A nanobody against an F5/8 type C domain-containing protein from Diacronema lutheri

Target sequence: MSDNLASAENGGQALIATSWDQAHPPEHAIDGDDATFWVTTGMFPQELVVTLPASSAVARVMLRSVGIRRISIHACPTEQPGAYDTVLPETEIADGAGSRQSEVFTVKMEAVRHVKLVIHAGWDHFVAVNDIRLDGRKLD

Starting nanobody: QVQLVESGGGLVQAGGSLRLSCAASGFTFDIAIYYWYRQAPGKEREWVAAIFPSSGRTEYADSVKGRFTISRDNAKNTVYLQMNSLKPEDTAVYYCYVLSGDTYWGQGTQVTVSA

Modelled complex:
């Protein structure tokens, strides 16, 4: 709650993004600044992988975005990326109608190292992620 | 206050050209992503083109590639859509749309292409 497990300040990394613009790279989704964003520049689906510095339990994913219509969330527990398990099935997000989307997803990630966001469709042709927060705790 | 004002629409014969302008204010112009969308009566909004703040990067819908060119003039805070070889199917209201943290729509400008 007080700390975002995914934030760059806490050691999170935006490891993989399938597309971006140089002014709006994937790191903007985890920098803690809601005024910055990652923007997609290619055809759907688009993916963003956030890597945590330590295995963690995550109970909530909080998303601020623009134009996302359909999303799923997947988790990988291993230090090197491998098989991902679905933790949020394809879910439609309401059109923000000129405003940012703000969603809180309750999830059950008992031990995760990599979280993959899959954007399947958008209300816009290109979409943006302003902020991803992973609420939970590091495992020892 | 964010404002997007489109201009340059009108009536033109098939094969003709028009240049649309979108004058922008109230946000940081040079890092924004600009889009043109269009909407014909009774149809859904259709993406036409995008220009990203990285140098020269533009993208186009397949239906307009080779005929339309999006560009920007940072000194004038203005985005353009040069539309060449116009077809009746291009008839629509054209909207400027910007992403700069949040999103904003212009009021639209009518383009009508007669056969």

Both chains are numbered sequentially, without an antibody numbering scheme. All complexes here were modelled, and all outcomes are predictions drawn from them.

The target site was mostly loops, presenting the nonpolar F37, V39 and F126 and the charged D21, R100 and D124, with V66, A128 and N130 on strands. The binder met it with all three CDRs and some framework.

The first candidate carried S100T in CDR3, where serine grazed target F37. Our calculations indicated that it disfavored complex formation. Threonine brushed target A35 as well, but binder Y97 lost its hydrogen bond to target D124, which may explain the cost.

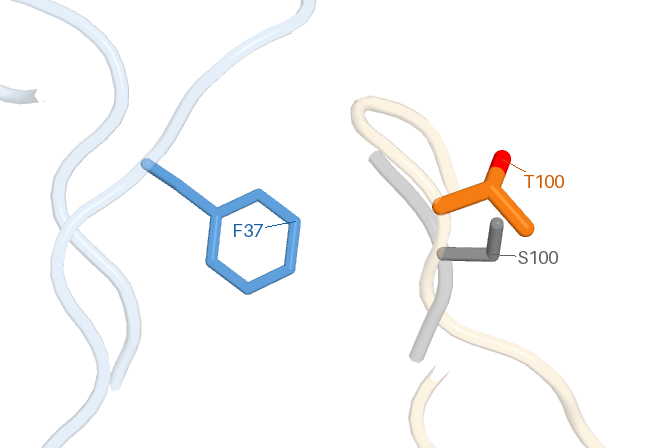
S100T beside target F37, with the old side chain gray, the new one orange and the target blue. The close-ups each come from a single predicted structure, whose polar contacts are dashed; only those that persist from model to model count as bonds in the text.

Next came Y35F, F52D, Y97F and S100T. Y35 in CDR1 had rested on target F126, F52 in CDR2 on target D21, T41 and F126, and Y97 in CDR3 had hydrogen-bonded to target D124. Introducing the set sharply lowered predicted affinity. No reliable complex emerged; an aspartate near target D21 was one plausible culprit.

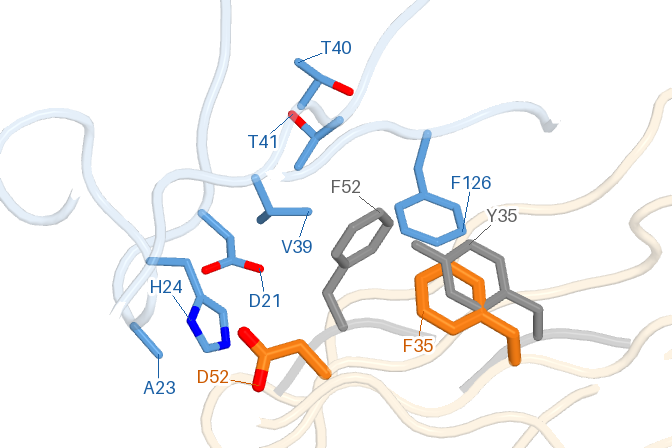
F52D and Y35F with target D21, V39, T41 and F126.

F52V alone replaced that same CDR2 ring. It was likely a large setback, with no dependable binding mode. Valine was probably too short to span target D21, T41 and F126.

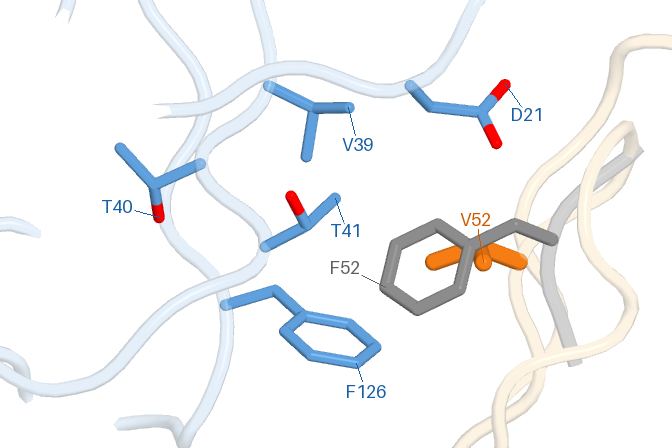
F52V with target D21, V39, T41 and F126.

A50L in CDR2 was combined with Y97I, L99I and G101S in CDR3. A50 had touched target F126, Y97 target D124, and L99 target F37 and V66, while the G101 backbone bonded to target R100 and N130. Calculations indicated that these mutations strongly disfavored binding. The complex was too uncertain to assign blame.

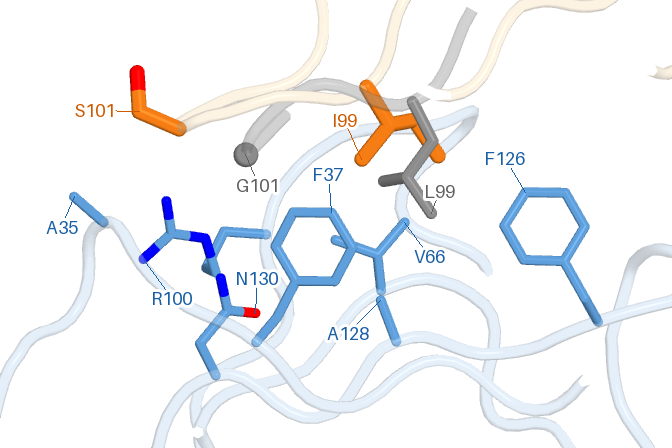
G101S and L99I with target F37, V66, R100 and N130.

L99Y changed only the leucine lying against target F37 and V66. Introducing it greatly reduced predicted affinity and left no convincing pose. Tyrosine was presumably too bulky for this nonpolar recess.

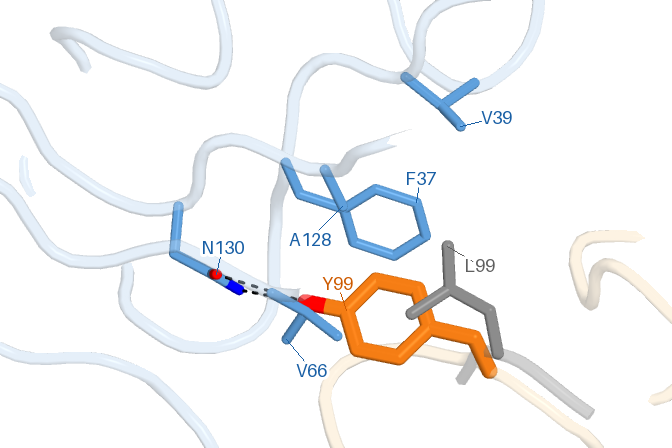
L99Y with target F37, V39, V66 and A128.

S55N and G56D altered two CDR2 residues without steady target contacts. The pair was likely an improvement and became the best design so far. Neither new residue engaged the target, so the effect was perhaps indirect, through loop shape. Binder Y97 gained contact with target G98 and binder Y37 with target D124, while binder R57 lost its hydrogen bond to target T41.

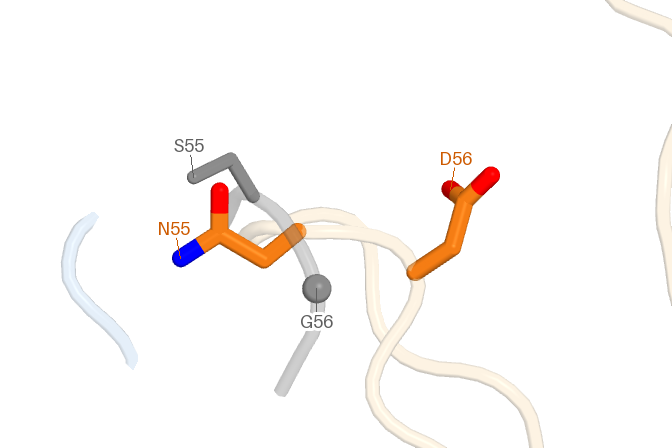
S55N and G56D, with no target residue close enough to draw.

Onto that design went Y35M, S54N, Y97D and T103I. Y35 had contacted target F126, S54 in CDR2 had bonded to target D21 and Q22, and both Y97 and T103 in CDR3 had bonded to target G98, with T103 also touching target V66. Calculations indicated a roughly neutral result, and the set was dropped. Binder I103 reached target V66, G98 and D124, possibly offsetting a looser M35 and the like charge of D97 near target D124.

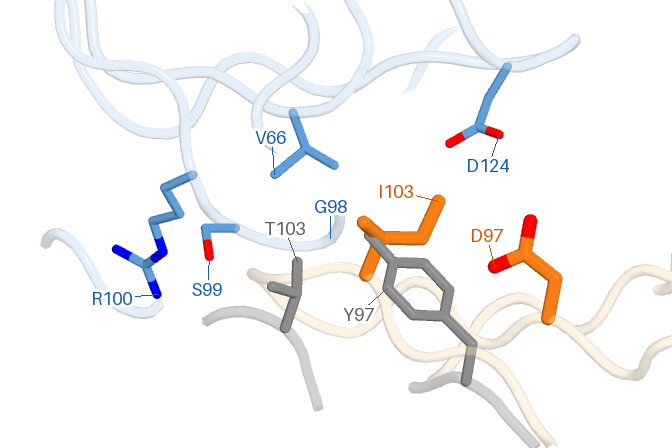
T103I and Y97D with target V66, G98 and D124.

I33V shortened a CDR1 residue nestled against target H24, F37 and V39. Introducing it left predicted affinity about level, and it was set aside. Valine only skimmed those residues, but binder Y35 gained a hydrogen bond to the target F126 backbone, perhaps compensating.

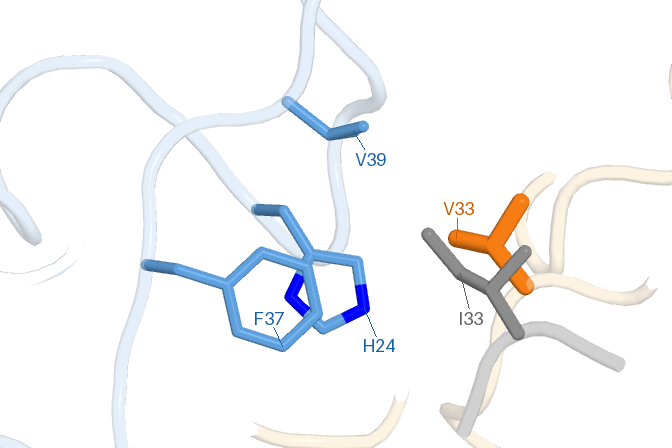
I33V with target H24, F37 and V39.

Another candidate joined I33E, F52W, P53K and D102Q. Besides I33, these replaced F52, now lightly touching target D21 and V39, its neighbor P53, against target D21 and A23, and D102 in CDR3, salt-bridged to target R100. The combination was likely a severe setback and gave no trustworthy complex. Placing charge against target F37 and V39 and removing the salt bridge could both have contributed.

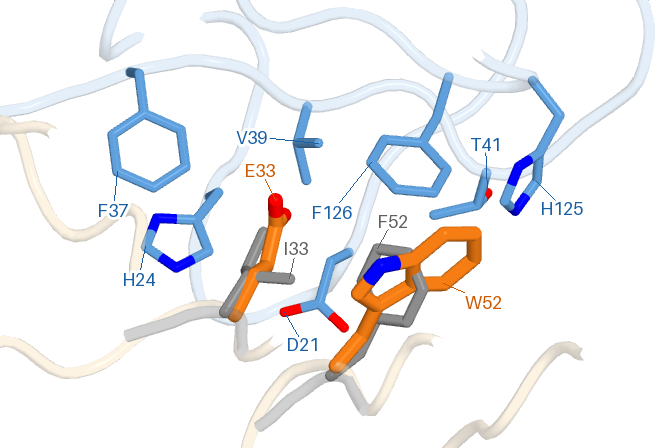
I33E and F52W, laid onto the earlier design's pose, with target D21, H24, F37, V39 and F126.

I33V and S100T returned alongside D30S in CDR1 and R57K in CDR2. D30 had made no steady contact, and R57 had leaned on target T41. Calculations indicated that the four together favored complex formation, and all were carried forward. Binder K57 left the target and V33 only grazed target H24, but binder Y35 and Y37 gained hydrogen bonds to the backbone of target F126 and H125. Neither I33V nor S100T had helped alone, and no single mutation could be credited.

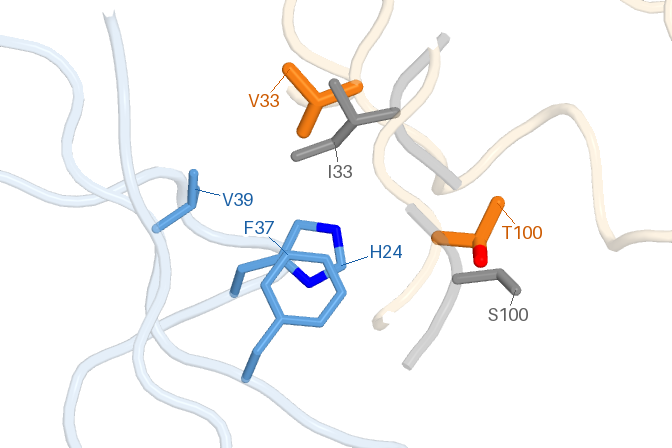
I33V and S100T with target H24, F37 and V39.

A50I, G101N, D102E and T103N then changed the alanine against target F126 and the CDR3 stretch holding target R100, N130 and V66. Introducing them lowered predicted affinity substantially. Binder N101 lost the backbone bond to target N130, E102 lost the salt bridge, and N103 left target V66 for G98 and S99. The CDR3 tip had apparently slipped.

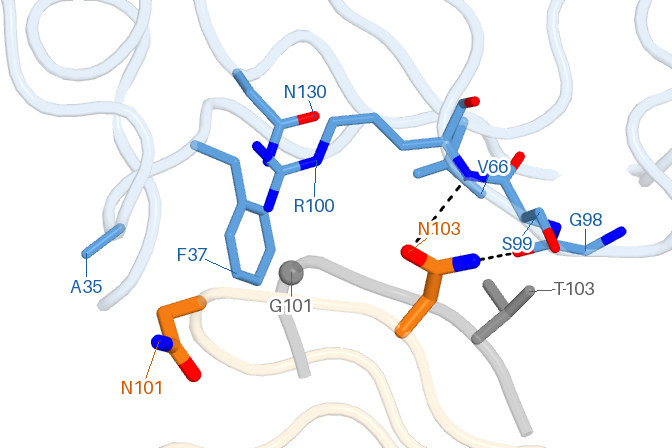
G101N and T103N with target V66, G98, R100 and N130.

D102E alone lengthened the acid paired with target R100. It was likely a wash and was not kept. Glutamate preserved the salt bridge, suggesting that charge mattered more than length, and that this mutation alone did not explain the previous loss.

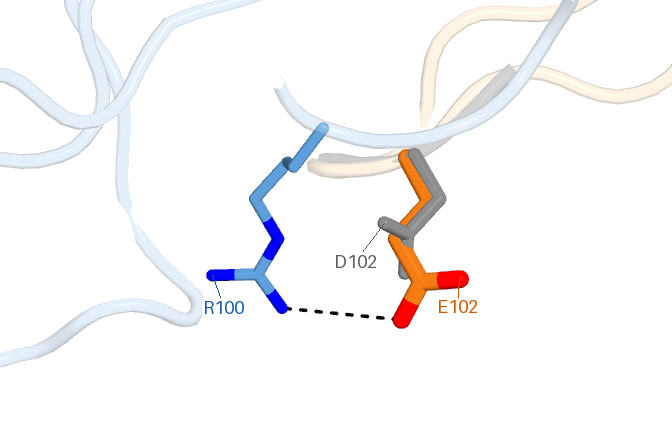
D102E beside target R100.

Y97K and G101W replaced the tyrosine bonded to target D124 and the glycine bonded to target R100 and N130. Calculations indicated that the pair disfavored binding. Binder K97 formed a salt bridge with target D124, and W101 lay against target A35 and R100, but binder D102 lost its salt bridge. The indole may have disturbed that pairing.

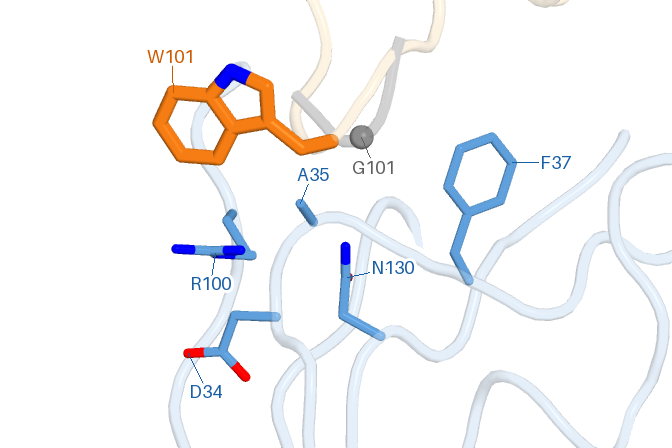
G101W with target A35, F37, R100 and N130.

Y97N alone removed the ring that touched and hydrogen-bonded to target D124. Introducing it raised predicted affinity, making this the best design so far. Asparagine made no steady contact, but binder framework R45 now formed a salt bridge with target D124. The smaller residue plausibly made room for a better partner.

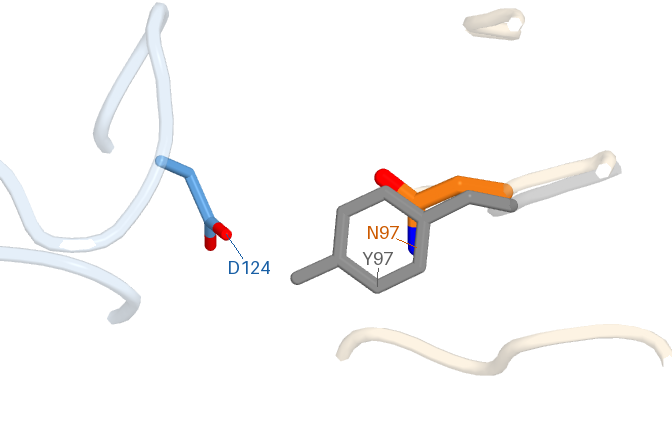
Y97N near target D124.

F52S and L99E changed the ring now spanning target D21, V39, T41 and F126 and the leucine among target F37, V39, V66 and A128. The pair was likely a major setback, with no credible binding mode. Both put polar groups against largely nonpolar surface, probably at considerable cost.

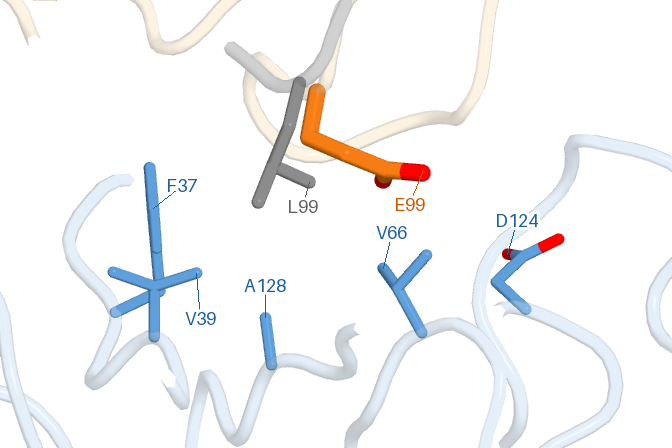
L99E, laid onto the earlier design's pose, with target F37, V39, V66 and A128.

F52M and G101D revisited that ring and the glycine bonded to target R100 and N130. Calculations indicated that they strongly disfavored complex formation. Binder M52 kept its contacts except target V39, D101 lost the bond to target N130, and the binder R45 salt bridge disappeared. Either mutation could have been responsible.

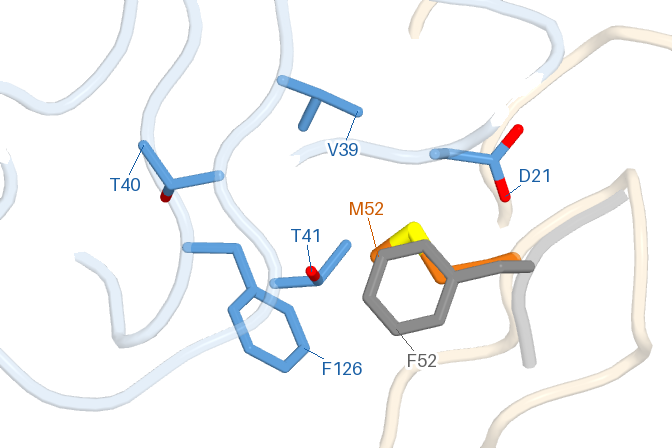
F52M with target D21, V39, T41 and F126.

The best design overall carried D30S, I33V, S55N, G56D, R57K, Y97N and S100T. It had a confidently modelled interface and was predicted to bind far better than the start.

Final nanobody: QVQLVESGGGLVQAGGSLRLSCAASGFTFSIAVYYWYRQAPGKEREWVAAIFPSNDKTEYADSVKGRFTISRDNAKNTVYLQMNSLKPEDTAVYYCNVLTGDTYWGQGTQVTVSA

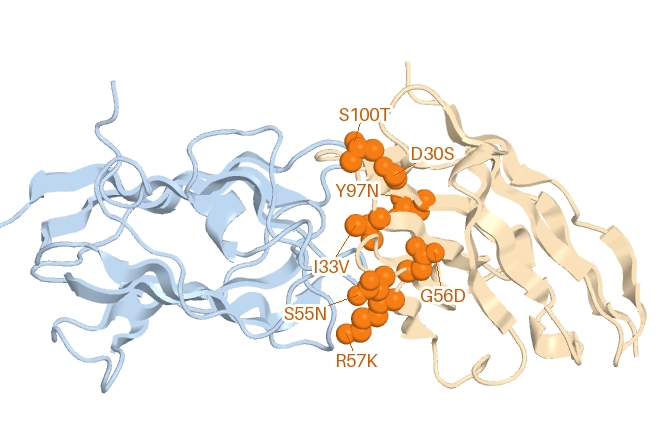
The final complex, with the target pale blue, the binder pale orange and the mutated side chains as orange spheres.

For this target, the predictions favor a nonpolar core: binder F52 across target D21, V39, T41 and F126, binder L99 among target F37, V39, V66 and A128, and binder Y35, W47 and A50 around target F126. At the rim, they favor binder S54 bonding to target D21, glycine at binder 101 for backbone bonds to target R100 and N130, and an acid at binder 102 for target R100. Asparagine at binder 97 is preferred to tyrosine, apparently letting binder R45 reach target D124. They argue against shrinking F52 or enlarging L99. Giving binder 101 a side chain, or putting charge into the core, also looks unwise, although those changes were only tried in combination.